The binder covers a mostly helical surface of a DUF7344 domain-containing protein from Natrialbaceae. A hydrophobic patch of phenylalanine, leucines and alanine lies between a cluster of arginines and an acidic stretch near the target's C-terminus.

Target sequence: MIHTDSDSGPLSLDELFGLLAQRRRRYVLYELRDRDHVDVRELAVAIVARETNDPPDNVPEERIERVSIRLHHNDLPMLHDAKLLEYDERQGDVSASTYFELVEKYLEVAEEDEDGTSLS

The binder is a 118-residue nanobody that starts as: QVQLQESGGGLVQAGGSLRLSCAASAALSSLSAVGWYRQAPGKERAAAAAAIGKNATIAADSVKGRFTISRDNAKNTVYLQMNSLKPEDTAVYYCAAATRYSDDNFYWGQGTQVTVSS

Predicted structure:
């Protein structure tokens, strides 16, 4: 069993797996790995593009809005509370936190398995 | 809907090994993540090992180096190899999975008992 002794300590395995078990949340973290700053809409476009394997400008607006709502109400607060990212709800701005490094190695390996993120 | 069936539990002496299996009713490629949880007597269910991709695996500190999660896609089966077993590893072990298309819900197996005698 994994546990921490402080509020700012590392995540337990239960917390980490709960957060990373969903592909949508892994996609958020992939986008932040290479970007200093992104807003919620930019994230939603990138996520839908990955999910459908479509170019970003070919993604339906209705799907972008639906993903944006889910990110705002669920995924970004969860990831923020776990200290994996900073989410400014007022501005709609998202950036990686100092604890992002704790998950980076798992994300690197997981991304190779998921396809769609390596297209060049 | 994914159905999960654990097997391979049993009684083993301390220092011994067991391999747990979890047969999935869907292709493993359709799963977003898989994991093994355990619930010891009087304790809450807790994650022991998890995989968020084919090769991206995580283990709890208490089992790190002793437990290894793996998969066989041809058999739609997830494994937990447990080595150097200790009496404190005694628990019901559950297989859990998330699908690529589901909400935040995990699917759970019914559990398999592992008992480690001293």
């Amino acid at each position: 069993m994994i546990h921490t002794d402080s509020d700012s300590g590392p995540l337990s395995l239960d917390e980490l797996f709960g957060l990373l078990a969903q592909r949508r949340r892994r996609y958020v973290l992939y986008e932040l790995r290479d970007r200093d700053h992104v807003d919620v809409r930019e994230l939603a476009v990138a996520i839908v593009a990955r999910e459908t394997n479509d170019p970003p400008d070919n993604v339906p607006e209705e799907r972008i809005e639906r993903v944006s709502i889910r990110l705002h109400h669920n995924d970004l607060p969860m990831l923020h509370d776990a200290k994996l990212l900073e989410y400014d709800e007022r501005q709609g701005d998202v950036s990686a936190s100092t604890y992002f490094e704790l998950v980076e190695k798992y994300l690197e390996v997981a991304e190779e398995d998921e396809d769609g993120t390596s297209l060049s | 809907q994914v159905q999960l069936q654990e097997s391979g539990g049993g009684l083993v002496q301390a220092g011994g090994s067991l391999r747990l299996s979890c047969a999935a009713s869907a292709a493993l490629s359709s799963l977003s993540a898989v994991g093994w949880y355990r619930q010891a007597p009087g304790k809450e269910r807790a994650a022991a090992a998890a995989a968020i991709g084919k090769n991206a695996t995580i283990a709890a500190d208490s089992v790190k180096g002793r437990f290894t999660i793996s998969r066989d896609n041809a058999k739609n089966t997830v494994y937990l190899q447990m080595n150097s077993l200790k009496p404190e590893d005694t628990a019901v072990y559950y297989c859990a999975a998330a699908t690529r298309y589901s909400d935040d819900n995990f699917y759970w197996g019914q559990g398999t008992q592992v008992t480690v005698s001293s």

All structures here are modeled, and every verdict on binding is a prediction drawn from the modeled interface, not a measurement. Numbering is sequential along each chain and follows no antibody scheme. Every edit is in the binder.

At the start, binder Ala33, Tyr37, Ala50, Ile52 and Phe106 gather around target Phe17. CDR2 extends toward target Asp113, while CDR3 lies by target Gln22, Arg23 and Arg25.

## Step 1: Gly53Tyr/Asp104Thr

Gly53Tyr/Asp104Thr is a much poorer predicted binder than the starting design. Beforehand, Gly53 in CDR2 only grazes target Asp113, and Asp104 in CDR3 forms a salt bridge with target Arg25 and a hydrogen bond to Asn74. The variant cannot be placed reliably on the target, so its contacts cannot show which edit does the harm.

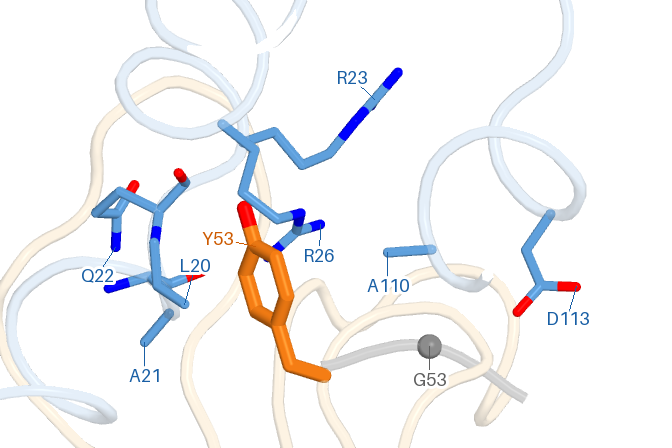
Gly53Tyr laid onto the earlier pose, with the old residue in gray, the new one in orange and target residues, including Arg26, Ala110 and Asp113, in blue. Dashes in these pictures mark polar contacts in a single prediction; the discussion ignores those that don't recur across predictions.

## Step 2: Gly53Tyr

Gly53Tyr alone also makes a much poorer predicted binder than the start. The ring rests against target Asp113 and Glu114, but binder Ile52 and Ala56 lose touch with target Ala110, and the backbone of binder Lys54 loses its hydrogen bond to Asp113. A side chain this large probably props CDR2 away from the helix.

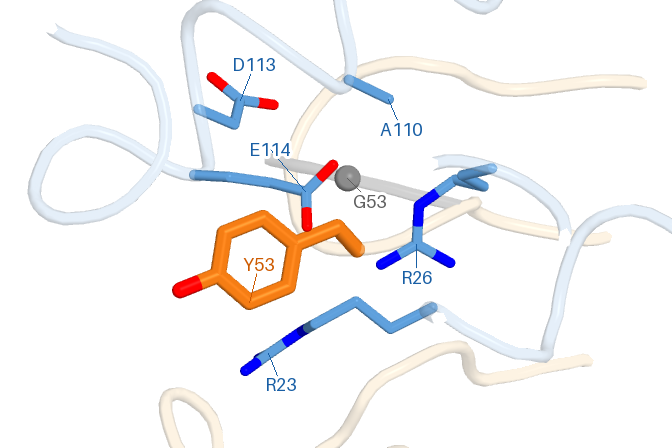
Gly53Tyr with target Arg26, Ala110, Asp113 and Glu114.

## Step 3: Gly53Asn/Ala98Phe

With Gly53Asn/Ala98Phe, the nanobody is a much poorer predicted binder, and the start remains the best design so far. Asn53 hydrogen-bonds to target Glu114 and the backbone of Ala110. In CDR3, Phe98 presses on target Ala21, which the alanine only brushed. Meanwhile binder Ser32 loses its hydrogen bonds with target Arg23 and Arg26. The added bulk may displace CDR1, but either edit could be responsible.

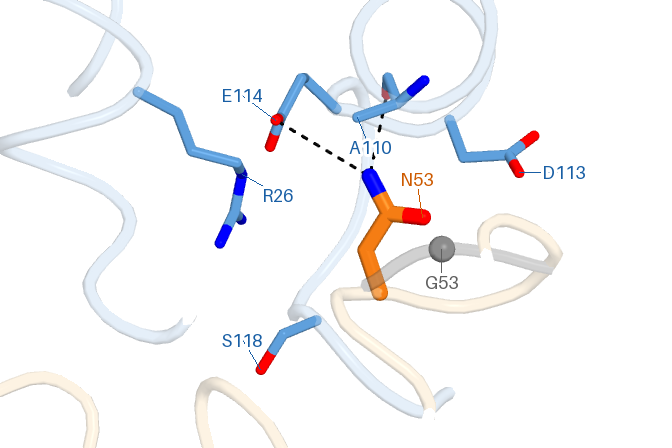
Gly53Asn beside target Ala110, Asp113 and Glu114.

## Step 4: Ile58Leu/Asp104Asn

Ile58Leu/Asp104Asn is a better predicted binder and becomes the best design so far. Leu58 in CDR2 meets the same hydrophobic target residues as the isoleucine: Leu13, Leu16 and Tyr106. Asn104 exchanges the salt bridge to target Arg25 for a hydrogen bond, keeps the bond to Asn74 and adds contact with Met78.

Nearby, binder Asp103 gains a salt bridge with target Arg24 and gives up its backbone bond to target Gln22, which the backbones of binder Thr99 and Ser102 now engage. A neutral amide may let CDR3 settle more favorably, though neither edit is tested alone.

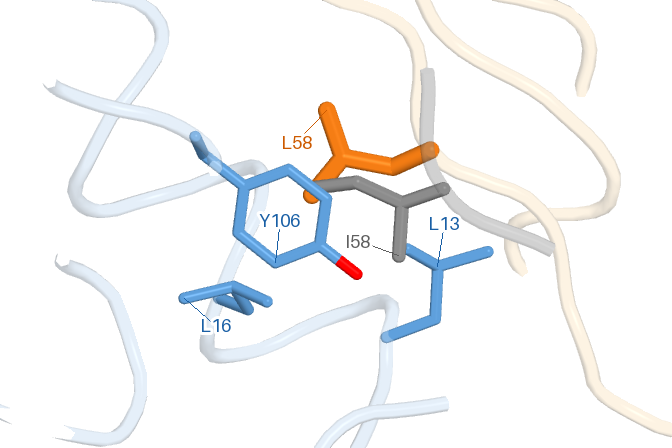
Ile58Leu among target Leu13, Leu16 and Tyr106.

## Step 5: Val34Thr/Arg100Ser

Val34Thr/Arg100Ser leaves predicted binding about the same and is not kept. Position 34 in CDR1 scarcely reaches target Phe17 with either side chain. Ser100 in CDR3 removes a positive charge from beside target Arg23, but makes only faint contact itself, and binder Ser102 loses its backbone bond to target Gln22. Small gains and losses may cancel.

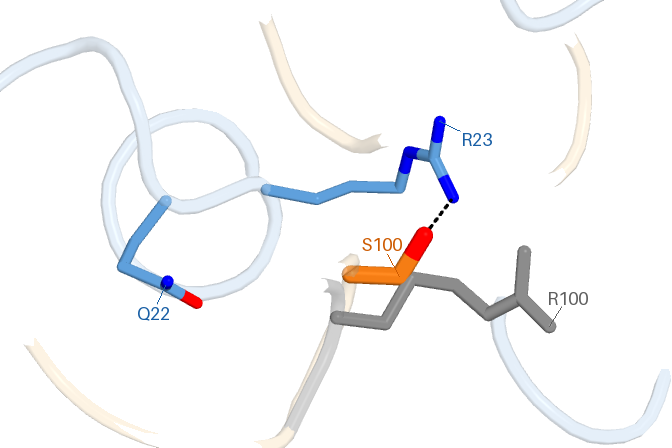
Arg100Ser near target Gln22 and Arg23.

## Step 6: Ala33Pro

Ala33Pro yields a much poorer predicted binder than the best design so far. Ala33 in CDR1 sits against target Phe17 and Ala21, and the proline variant has no dependable placement. Proline restricts the backbone and removes an amide hydrogen, so it may distort a loop that lies close to the target.

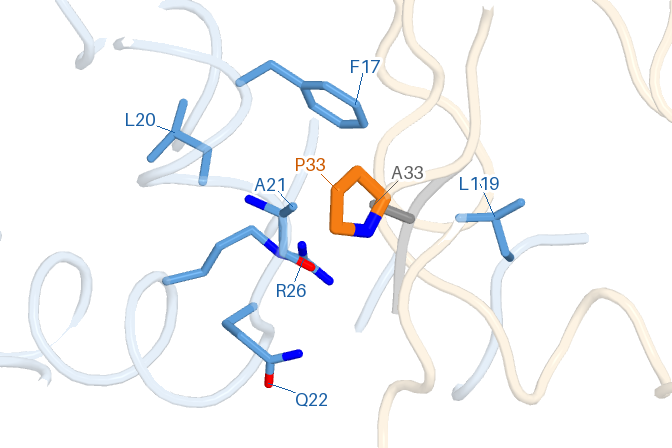
Ala33Pro laid onto the earlier pose, with target Phe17, Leu20 and Ala21.

## Step 7: Ala33Leu/Ala56Tyr

The pair Ala33Leu/Ala56Tyr gives a much poorer predicted binder. Both alanines lie directly against the target, Ala33 at Phe17 and Ala21, and Ala56 of CDR2 at Val109 and Ala110. The modeled variant is too uncertain to assign new contacts. Crowding is a plausible cause, at either site or both.

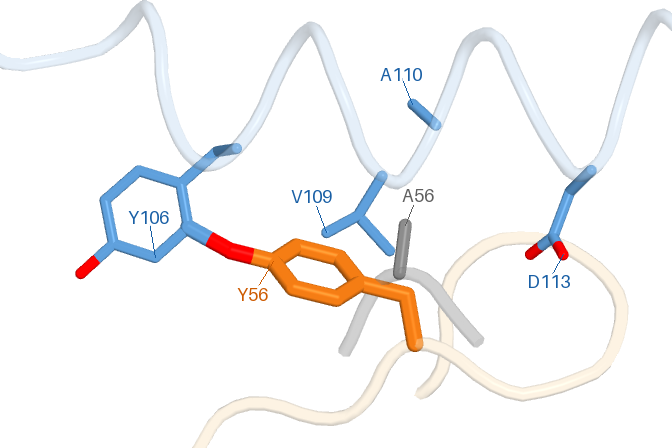
Ala56Tyr with target Tyr106, Val109, Ala110 and Asp113.

## Step 8: Asn55Arg

Asn55Arg is a comparable predicted binder, so the asparagine stays. Asn55 in CDR2 hydrogen-bonds to target Asp113 through both side chain and backbone. Arginine keeps the backbone bond, leans on target Val109 and forms salt bridges with Glu112 and Asp113. These charge pairs may only repay the cost of ordering a long side chain and stripping its water.

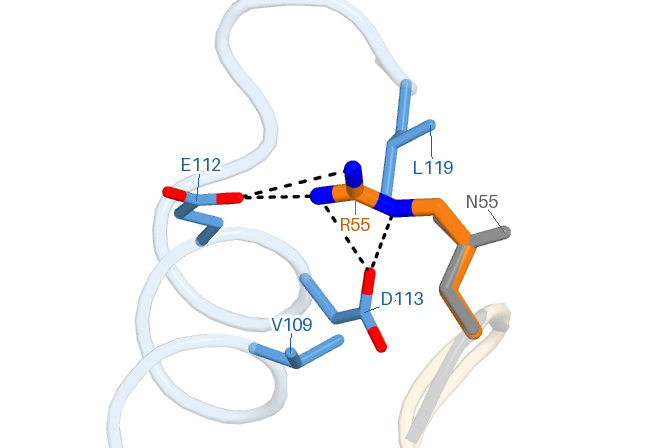
Asn55Arg beside target Val109, Glu112 and Asp113.

## Step 9: Ile52Leu

After Ile52Leu, predicted binding is essentially unchanged, and the edit is dropped. Both isomers reach from CDR2 to target Phe17, Leu20, Arg26 and Ala110, which suggests that either fills the space. Leu52 adds a backbone hydrogen bond to Arg26, while binder Ser32 loses its bonds to the target backbone at Ala21 and Arg23.

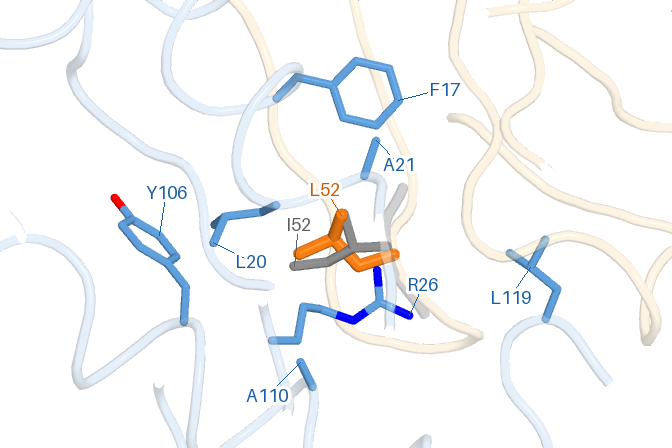
Ile52Leu among target Phe17, Leu20, Arg26 and Ala110.

## Step 10: Tyr101Arg/Asp103Glu

Tyr101Arg/Asp103Glu, both in CDR3, produces a poorer predicted binder. Neither residue at position 101 holds a lasting contact with the target. Asp103 has salt bridges with target Arg24 and Arg70 and a backbone bond to Arg25, whereas Glu103 has only a backbone bond to target Gln22. The longer acid may seat the loop differently, but this step does not separate the edits.

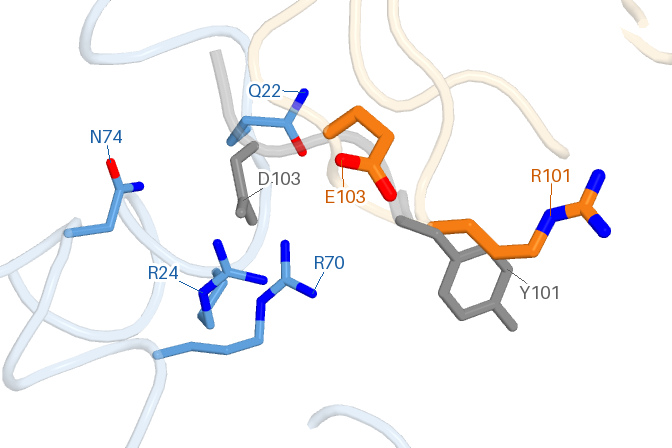
Tyr101Arg/Asp103Glu with target Gln22, Arg24, Arg70 and Asn74.

## Step 11: Gly35Ile

Gly35Ile makes the nanobody a much poorer predicted binder. Gly35 in CDR1 hardly meets target Phe17. Isoleucine contacts the ring directly, but the whole binder shifts: its Ala33 and Tyr37 come away from Phe17, and its Ala47 from target Leu13. The glycine appears to leave room that the target's ring needs.

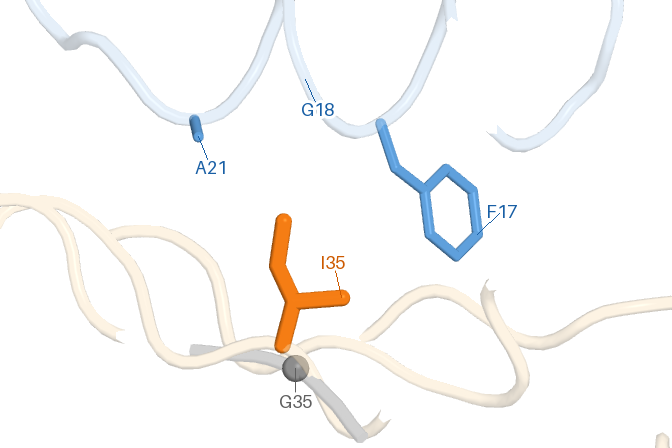
Gly35Ile beside target Phe17, Gly18 and Ala21.

## Step 12: Leu58Gly

The Leu58Gly variant is a much poorer predicted binder. Where leucine covers target Leu13, Leu16 and Tyr106, glycine retains just a trace of contact with Leu13. Binder Ile52 and Ala56 pick up contacts with target Tyr106, but these apparently cannot replace the lost hydrophobic burial. Glycine may also loosen the backbone.

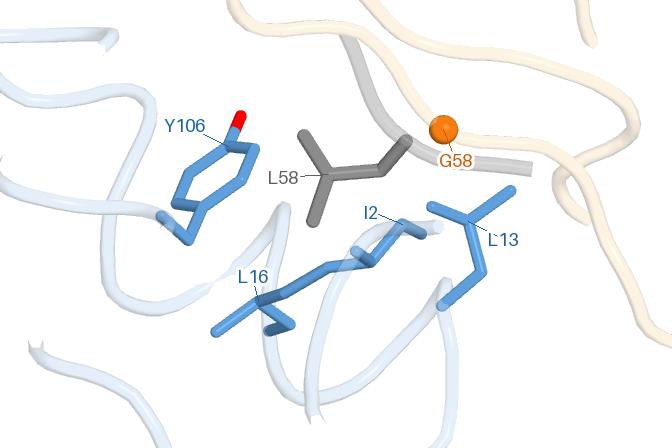
Leu58Gly with target Leu13, Leu16 and Tyr106.

## Step 13: Leu58Val/Asn104Leu

Leu58Val/Asn104Leu results in a much poorer predicted binder, and the design from step 4 still stands. No trustworthy arrangement of the complex emerges. Valine may be too short to span target Leu13, Leu16 and Tyr106, and a leucine side chain cannot make the hydrogen bonds of Asn104 to target Arg25 and Asn74. The share of each edit is unknown.

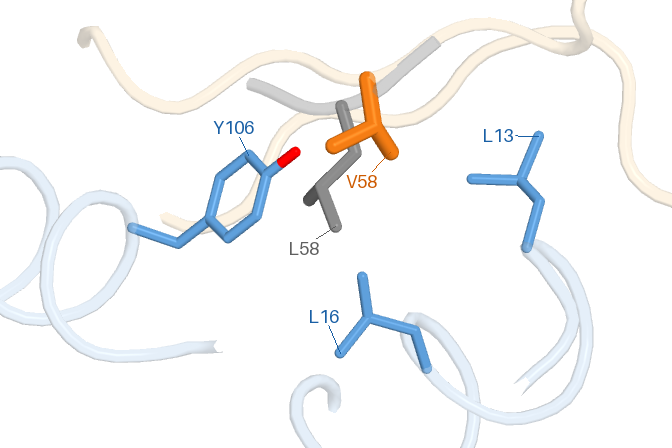
Leu58Val near target Leu13, Leu16 and Tyr106.

## Step 14: Gly53Thr

Gly53Thr gives a better predicted binder and is carried forward. Where glycine only skims target Asp113, threonine hydrogen-bonds to it and nestles against Ala110, Asp113 and Glu114. Binder Ile52 gains a backbone bond to target Arg26, although binder Ala56 loses one to Asp113. Unlike tyrosine, threonine seems small enough to fill the gap without lifting its neighbors off target Ala110, and its hydroxyl suits the acidic surroundings.

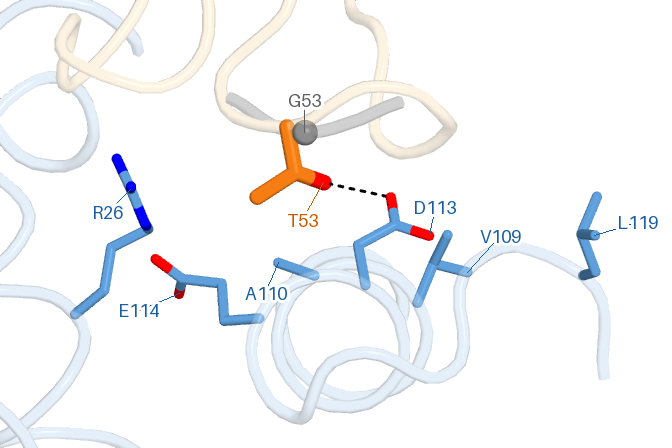
Gly53Thr with target Arg26, Ala110, Asp113 and Glu114.

## Step 15: Arg100Asn

Arg100Asn is about as good a predicted binder as the best design so far, which keeps its arginine. Arg100 lies against target Arg23 despite their like charges, while asparagine only brushes that residue and target Gln22, Arg24 and Arg70. Binder Tyr101 also loses a backbone bond to Arg70. As with serine, lost contact may offset any relief from repulsion.

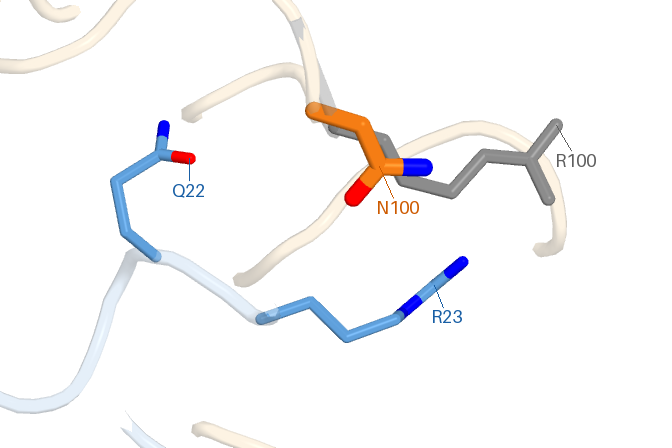
Arg100Asn beside target Gln22 and Arg23.

## Step 16: Asp103Leu

Asp103Leu makes no clear difference to predicted binding and is not adopted. Leucine gives up the salt bridges with target Arg24 and Arg70, still touches Asn74, and makes a backbone bond to Arg24 in place of Arg25. The salt bridges therefore seem dispensable, and their loss alone is unlikely to explain step 10.

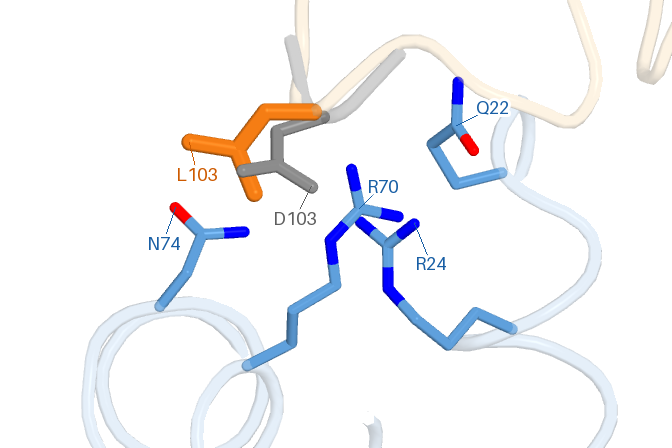
Asp103Leu with target Gln22, Arg24, Arg70 and Asn74.

## Step 17: Tyr101Arg

Tyr101Arg alone is an equivalent predicted binder, so the tyrosine remains. Either residue bonds to target Arg70 through its backbone, leaving the side chain little apparent role. This points toward Asp103Glu as the liability in step 10, although that variant lacked Thr53.

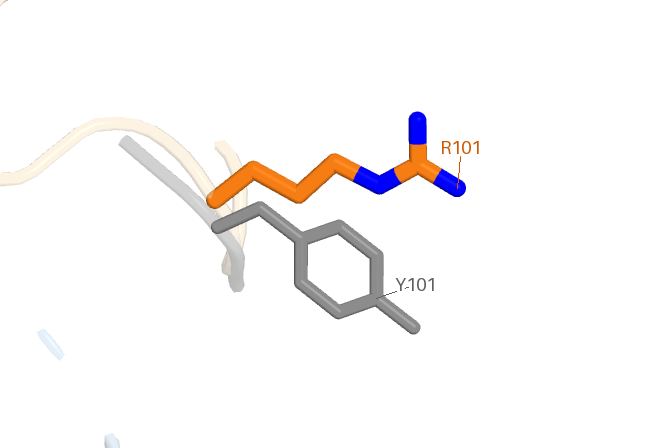
Tyr101Arg, with no target residue close enough to be drawn.

## The final design

The best design overall carries Gly53Thr/Ile58Leu/Asp104Asn. It is a much better predicted binder than the start, and its interface is modeled with confidence.

Final sequence: QVQLQESGGGLVQAGGSLRLSCAASAALSSLSAVGWYRQAPGKERAAAAAAITKNATLAADSVKGRFTISRDNAKNTVYLQMNSLKPEDTAVYYCAAATRYSDNNFYWGQGTQVTVSS

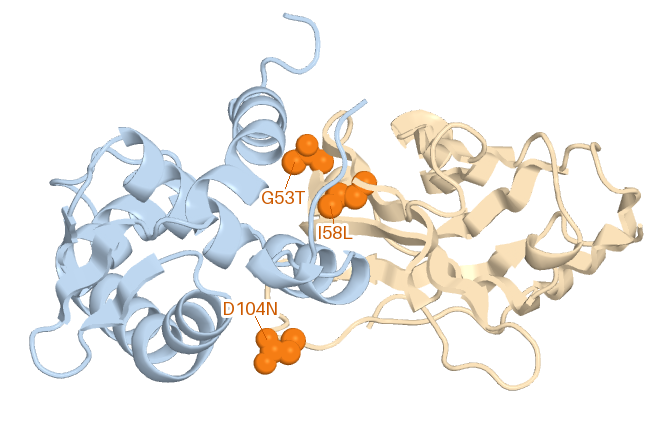
The whole final complex, with the target in pale blue, the binder in pale orange and the side chains changed by Gly53Thr/Ile58Leu/Asp104Asn as orange spheres.

## What this target wants

The predictions favor a close fit around target Phe17, with small residues at binder positions 33 and 35, and isoleucine or leucine at 52. Binder Tyr37 and Phe106 line this site too, but are untested. Leucine at 58 covers target Leu13, Leu16 and Tyr106, and a compact, hydrogen-bonding threonine at 53 suits the helix around target Asp113. In CDR3, the favored design has asparagine at 104 facing target Arg25 and Asn74, a benefit seen only together with Leu58.

Charge matching counts for less than the surface suggests: adding salt bridges at binder position 55, removing them at 103 and relieving repulsion at 100 all leave predicted binding about level. The predictions argue against proline at 33, bulk at 35, a large ring at 53 and loss of the side chain at 58. Less certainly, they also disfavor enlarging the alanines at 33 and 56 or placing glutamate at 103.